# Designing a minibinder for an FkbM domain protein

The target is a methyltransferase FkbM domain-containing protein from Bacteria candidate phyla.

Target sequence: MHARLWKQLFRKSFSQSWEDTIIDKLLANKKNGFYVDIGAYDPHRFSNTKKFYMQGWNGINIEPDVINFEKFVKERKRDINLNIGIGQKPQNIVFYKFIPDTLSTFSENEAKKYKKSGYKLIGAKKVPVKSLDSILSKYRKNKNIDFMSIDTEGYDLEVLKSNNWQKFRPKVVCIETYSHNKKEGKRKRNSEVMNFLENNGYKLYAHTGPNSIFVNKGYE

Starting binder sequence: GEKVLDKITIAVVAALLEEIVDYLEGIKEEGRPFSLDDINIVLRKLNVIESVIEHNPKDPDEVQ

Predicted starting complex, target first:
């Protein structure tokens, strides 16, 4: 117990699977950079951005769950925190909240699967949805985007399609690539997500588990 | 064949190895036995290192 508290105070990585360690090295230990976190979830636990925030970075955190969003308002005062969803068209879409909240999703299909698997649906609420293009046009303020993290529990391709990849090109993209469509007990990578990034000039750097890290090929 | 890594990828691998060492040193400092959960954590970290190495070979012409 004592050693556990000590480790948290001097912790080098806050990501689920050391994504932040890899990204930090890929970006040459840059200080005061700029991130975009779609499906930010929690400012501390399994956070791809906490390491960088502690290093003086700031960024945009996008979280549709109001309870999770309010944690960012409290803990990420330097950041732009938005209680919205990301998708191709401006609209209001039902957000399905589950226990555990890591399963919460905009995907009706995923929500139905979780209910059949015995997970508890505790809420369904319309949330405003905006395109990543519109959000970056408004809030990027001419900053280069050093990295982008995407984890929206089954809505990641919609998020990708909502960006203008000719204009807004993060140096590094960290994105969930495990498919939610299991066959024969194996987890598969989502080929649509992988192909989308590769067709837009990104190269796979590594898989960290459910996540994959891609690097902009036009970058050194 | 033999794989050669560029400087950035070497730094990534070194950082991930350092985190494994720090994790193991933490267990040693605590004086607790090594658990199955600890084994799985270390193996997962090693699998990440393996993925980094697998996907980032340096072009042999660039080694020279």
């Amino acid at each position: 117990m004592h050693a556990r508290l000590w480790k948290q105070l001097f912790r080098k990585s806050f990501s689920q699977s050391w994504e932040d360690t890899i990204i930090d090295k890929l970006l040459a230990n840059k200080k005061n950079g700029f991130y975009v976190d779609i499906g930010a979830y929690d400012p501390h636990r399994f956070s791809n951005t906490k390491k960088f925030y502690m290093q003086g970075w700031n960024g945009i955190n996008i979280e549709p769950d109001v309870i999770n969003f309010e944690k960012f308002v409290k803990e990420r005062k330097r950041d732009i925190n938005l209680n919205i969803g990301i998708g191709q068209k401006p609209q209001n879409i039902v957000f399905y909240k589950f226990i555990p909240d890591t399963l919460s999703t905009f995907s009706e299909n995923e929500a139905k699967k979780y209910k059949k698997s015995g997970y508890k649906l505790i809420g369904a609420k319309k949330v405003p949805v905006k395109s990543l293009d519109s959000i970056l046009s408004k809030y990027r303020k001419n900053k280069n985007i050093d990295f982008m993290s995407i984890d929206t529990e089954g809505y990641d391709l919609e998020v990708l399609k909502s960006n203008n990849w000719q204009k807004f090109r993060p140096k590094v993209v960290c994105i969930e690539t495990y498919s939610h469509n299991k066959k024969e007990g194996k987890r598969k990578r989502n080929s649509e997500v992988m192909n989308f990034l590769e067709n837009n000039g990104y190269k796979l750097y590594a898989h960290t588990g459910p996540n994959s890290i891609f690097v902009n090929k036009g970058y050194e | 064949g033999e794989k050669v890594l560029d400087k950035i990828t070497i730094a990534v691998v070194a950082a991930l190895l350092e985190e494994i060492v720090d994790y193991l040193e933490g267990i040693k400092e605590e004086g607790r036995p090594f658990s199955l959960d600890d084994i799985n954590i270390v193996l997962r970290k090693l699998n990440v290192i393996e993925s980094v190495i697998e996907h980032n070979p340096k072009d042999p012409d660039e080694v020279q």

All structures and binding effects here are computed, not measured.

## The two helices and the following loop

True or false: with T9V/A11Y/R44W, the binder holds the target less well than the starting design? True, predicted binding is far weaker. Originally, T9 in the first helix hydrogen-bonds to target Y205, A11 grazes target K25, and R44 in the second helix hydrogen-bonds to target S17. The variant has no reliable pose. Lost hydrogen bonds or crowding by the new rings could be responsible.

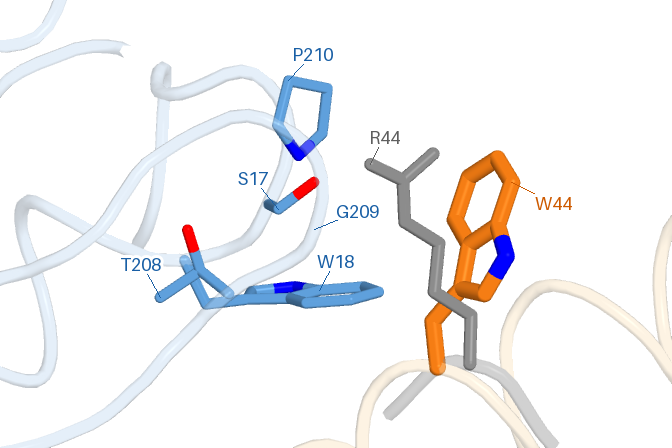
R44W laid onto the earlier pose near target S17, W18 and T208, with the old side chain gray, the new one orange and target residues blue. These views use one predicted model apiece and draw its polar contacts as dashes; the text goes by what most predictions agree on, which may be fewer bonds.

Could V48I cost the binder some of its grip? No, the predicted grip is about the same. In the second helix, V48 rests against target T208, and the longer isoleucine also reaches target S17 and W18. The added contact brings no clear benefit, so valine stays.

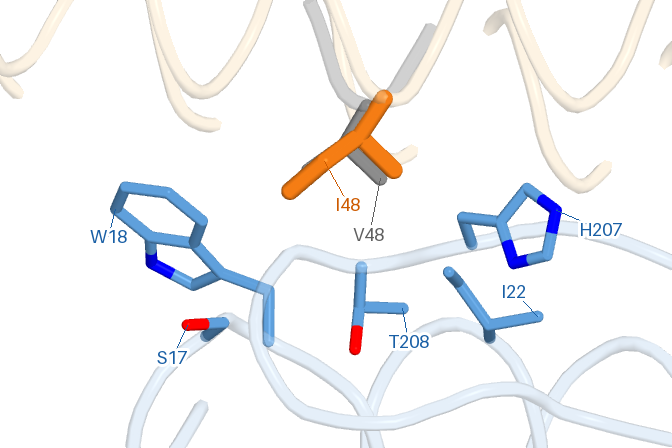
V48I among target S17, W18, I22, H207 and T208.

Does the K45E/V52Y variant gain or lose affinity? It is predicted to lose a great deal. In the second helix, K45 lies against target W18, and V52 against target Y205 and A206. The variant cannot be placed with confidence. Tyrosine may be too large, or glutamate a poor partner for tryptophan, but this step cannot separate the two.

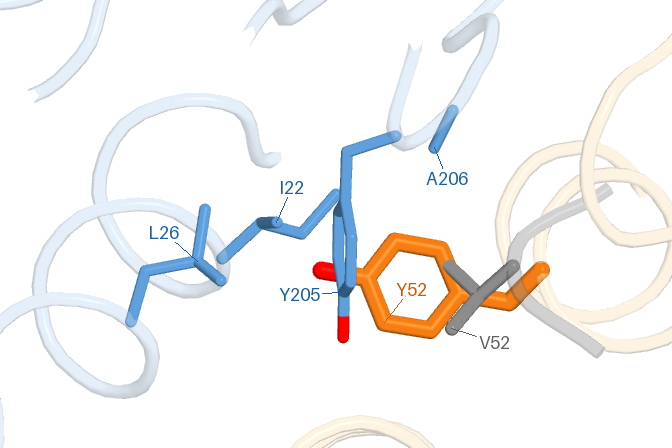
V52Y near target I22, L26, Y205 and A206.

Is N56V predicted to raise or lower affinity? It is predicted to lower it. N56, in the loop after the second helix, packs against target Y205 and hydrogen-bonds to its backbone. Valine's side chain cannot form that bond and makes no lasting contact. Binder H55 now meets Y205, but binder V12 leaves it, and binder E19 stops packing against target T21.

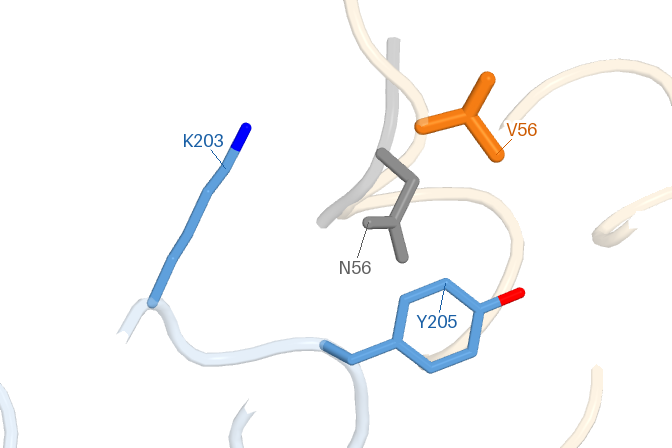
N56V near target K203 and Y205.

## Around target W18 and L26

If the I8T/I41T variant were made, would it lose grip? No, its modelled grip tightens. In the first helix, T8 sits against target L26 as isoleucine did. In the second, T41 gives up isoleucine's contact with target W18, and binder E19 also loses its packing on target T21. These contacts do not explain the gain. Both mutations are carried forward in the best design so far.

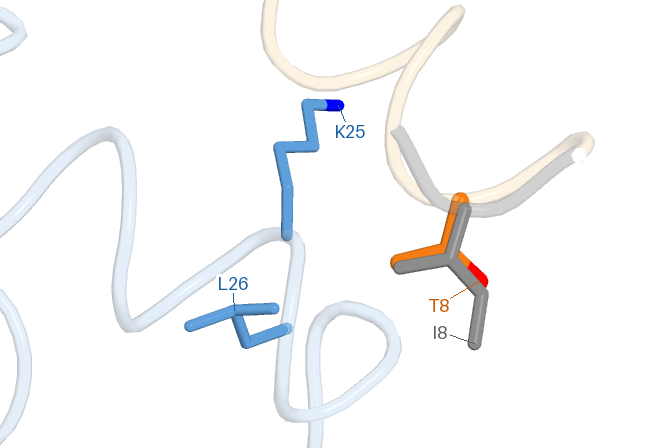
I8T beside target K25 and L26.

Is T9L/R44L/K45S a good or a bad idea for binding? Neither, as predicted binding holds about steady. L9 only brushes target Y205, where threonine packed and hydrogen-bonded. L44 reaches target S17, whereas arginine has no stable contact in the best design so far. S45 replaces lysine's packing on target W18 with a hydrogen bond. Gains and losses may cancel, and none of the mutations is kept.

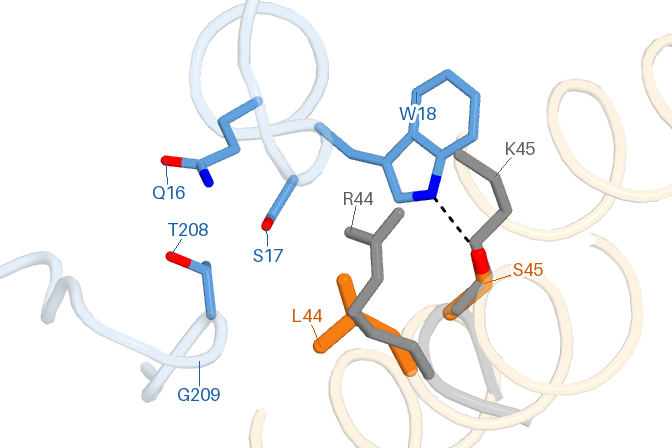
R44L and K45S near target S17, W18 and T208.

True or false: with R44N, the binder falls behind the best design so far? False, it is predicted to bind about as well. Neither arginine nor asparagine holds a steady target contact here, which probably explains the indifference. A salt bridge appears between binder D22 and target R4, to no evident advantage. Arginine stays.

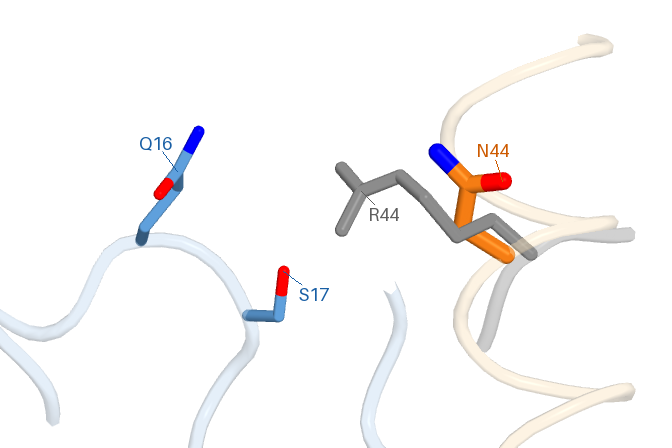
R44N near target Q16 and S17.

Could K45I loosen the binder's grip? No, the computed grip tightens. Isoleucine packs against target W18 as lysine did, and binder T41 and R44 now join it there. A branched, uncharged hydrocarbon probably suits the broad tryptophan ring better than a flexible, charged chain. K45I joins the best design so far.

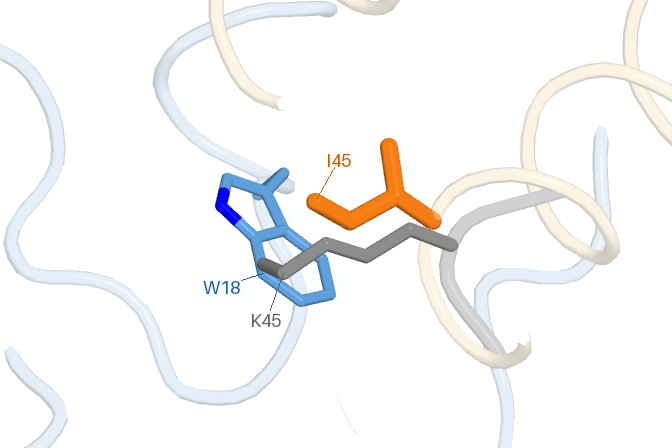
K45I against target W18.

## Near target R4 and T208

Does the E25N variant gain or lose affinity? Neither, since predicted affinity hardly changes. E25 in the first helix forms a salt bridge with target R4, while neutral asparagine finds no lasting partner. The bridge seems to be worth little, perhaps because water competes for both charges. The mutation is not adopted at this step.

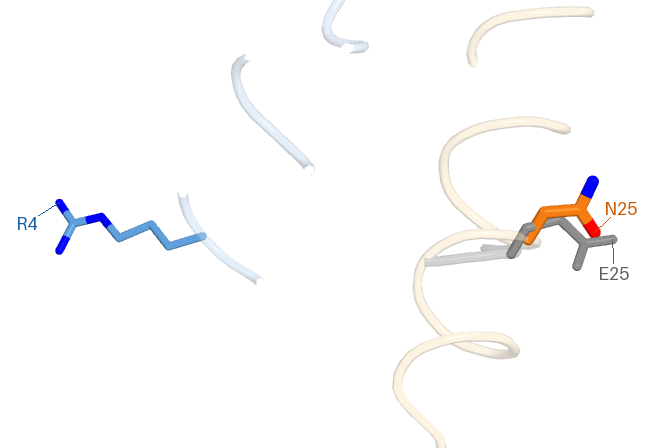
E25N near target R4.

Is E25N/V48I expected to raise or lower affinity? Probably neither, with predicted affinity holding. The bridge to target R4 goes again, and I48 adds target S17 to valine's contact with T208. Meanwhile, binder L16 stops packing on target W18, and binder S51 on target H207. Each mutation was about neutral alone, and the pair is set aside.

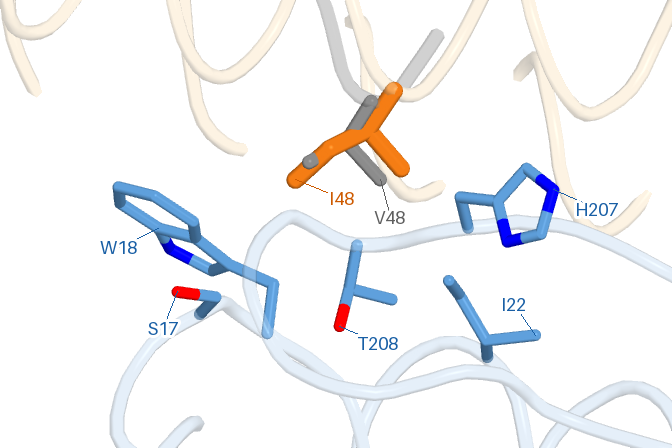
V48I surrounded by target S17, W18, I22, H207 and T208.

## The face toward target I22 and K25

If the A15D/L16I variant were made, would it lose grip? Yes, its modelled grip loosens sharply. In the first helix, D15 turns alanine's packing on target K25 into a salt bridge, and binder A11 also settles against K25. However, L16 spanned target W18, T21 and I22, while I16 retains only I22. Binder T41 loses W18 too. Lost packing may outweigh the charge pair, though both new residues also tend to favor helices less. The pair is dropped.

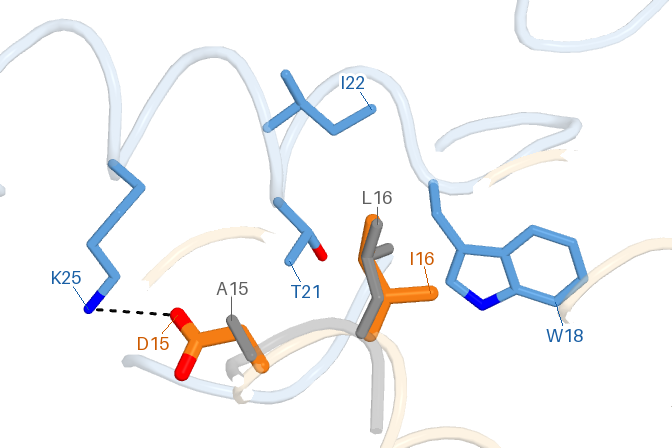
L16I and A15D beside target W18, T21, I22 and K25.

Is L16V/E19R/V52T a good or a bad idea for binding? A bad one, as predicted binding drops steeply. The pose shifts, and the shorter V16 keeps none of leucine's contacts. R19 lies against target W18 as glutamate did, while T52 keeps target Y205 but loses A206. A need for leucine's reach would fit this step and the previous one, although neither isolates it.

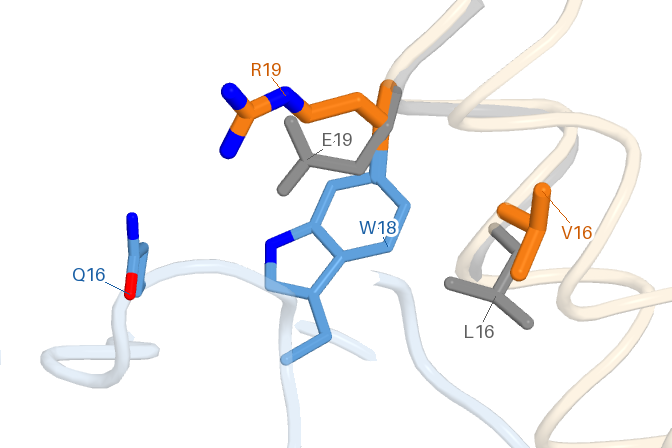
E19R and L16V near target Q16 and W18, with the old binder laid onto the new pose.

True or false: with V12E/V48L, the binder holds less well than the best design so far? True, and the predicted loss is large. V12 in the first helix nestles among target I22, K25 and Y205, and V48 meets target T208. No dependable pose emerges for the variant. Burying glutamate's charge in a largely nonpolar site is a plausible cause, but leucine may also fit poorly where isoleucine is tolerated.

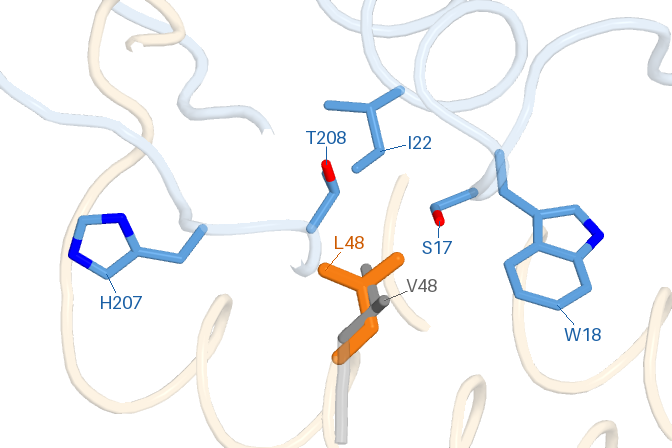
V48L laid onto the earlier pose near target S17, W18, I22 and T208.

## Around target S17, K12 and Y205

Could E25N/I39L/R44L cost the binder some grip? No, the predicted grip tightens. N25 gives up the bridge to target R4, and position 39 in the second helix has no steady target contact with either side chain. In the best design so far, R44 hydrogen-bonds to target S17 and the Q16 backbone and packs on W18. Leucine keeps only the packing. Binder K58 also comes near target K203, a like charge.

A more nonpolar surround for W18 may help, but the contacts do not settle the cause, and no single mutation earns the credit. All three are carried forward.

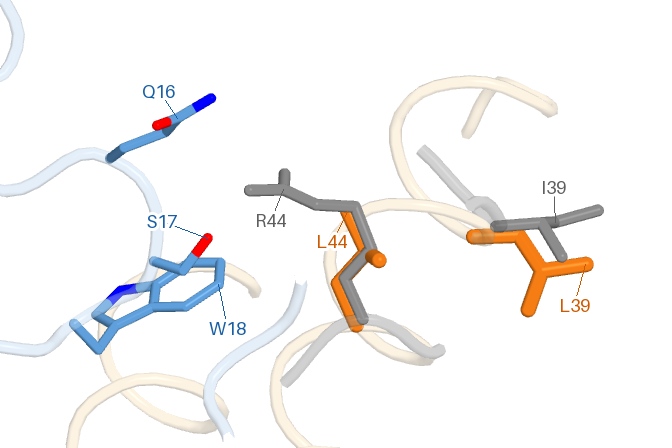
R44L and I39L, with target Q16, S17 and W18.

Does the E18I variant gain or lose affinity? Neither, as computed affinity stays about level. Binder E18 in the first helix forms a salt bridge with target K12, which isoleucine merely skims. This bridge also appears dispensable, and glutamate stays.

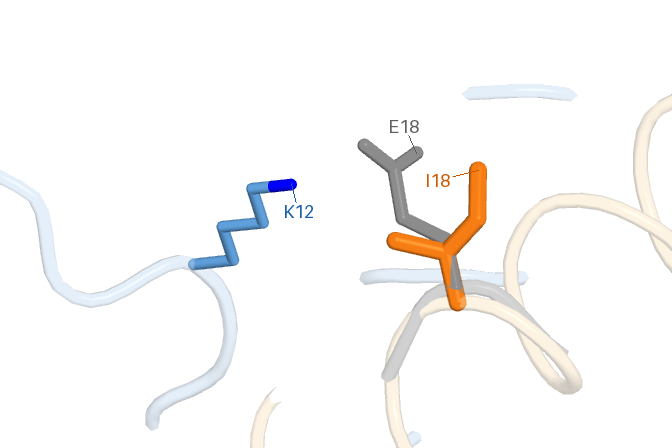
E18I near target K12.

Is N56Y predicted to raise or lower affinity? The modelled affinity falls. Tyrosine only grazes target Y205, losing asparagine's packing and its bond to the backbone. Binder H55 and P57 move against Y205, and binder A11 against target K25, but binder L16 loses target T21 and binder V52 loses target A206. As with valine, the missing hydrogen bond probably matters. Asparagine stays.

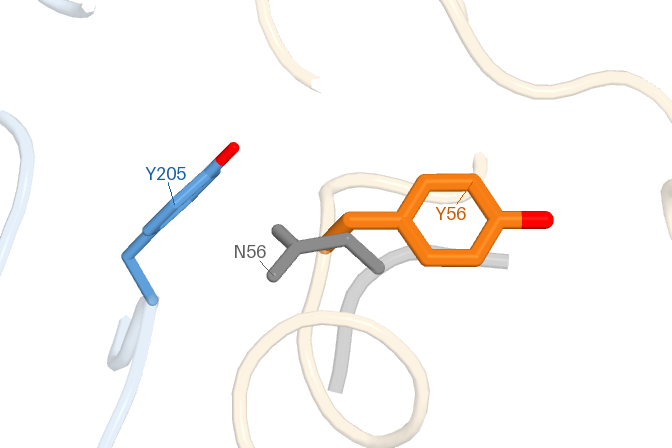
N56Y beside target Y205.

## What the target wants

The best design overall carries I8T/E25N/I39L/I41T/R44L/K45I. It has a confidently modelled interface and is predicted to bind far better than the start.

Final binder sequence: GEKVLDKTTIAVVAALLEEIVDYLNGIKEEGRPFSLDDLNTVLLILNVIESVIEHNPKDPDEVQ

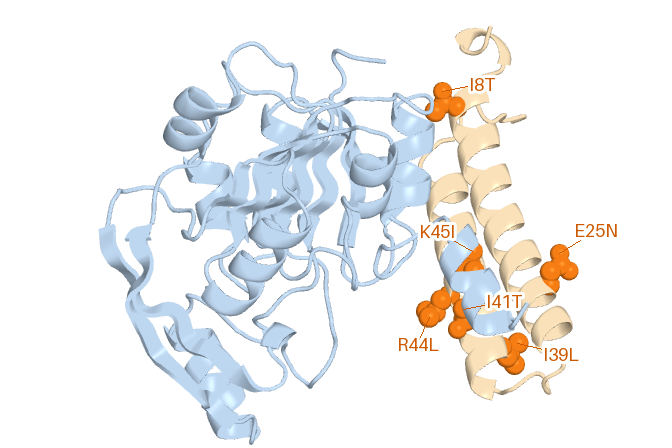
The final complex, with the target pale blue, the binder pale orange and side chains that differ from the start as orange spheres.

The predictions favor mostly nonpolar packing around target W18, supplied by binder L16, T41, L44 and I45, with E19 alongside. Isoleucine at 45 is the one gain traced to a single mutation. They also favor asparagine at binder position 56, whose amide bonds to the backbone of target Y205. Binder T9 hydrogen-bonds to Y205 too, and S51 to the backbone of target H207, though neither is tested alone.

Between these sites, the predictions favor keeping compact, nonpolar binder residues: V12 against target I22, K25 and Y205, A15 against K25, and V52 against Y205 and A206. Valine or isoleucine serves at 48, facing target T208, and threonine suffices at 8, facing target L26. The salt bridges from binder positions 18 and 25 appear optional.

The predictions argue against valine or tyrosine at 56. They also discourage charge at 12 or 15, beta-branched residues at 16, and tyrosine or threonine at 52, although that evidence comes only from combined mutations.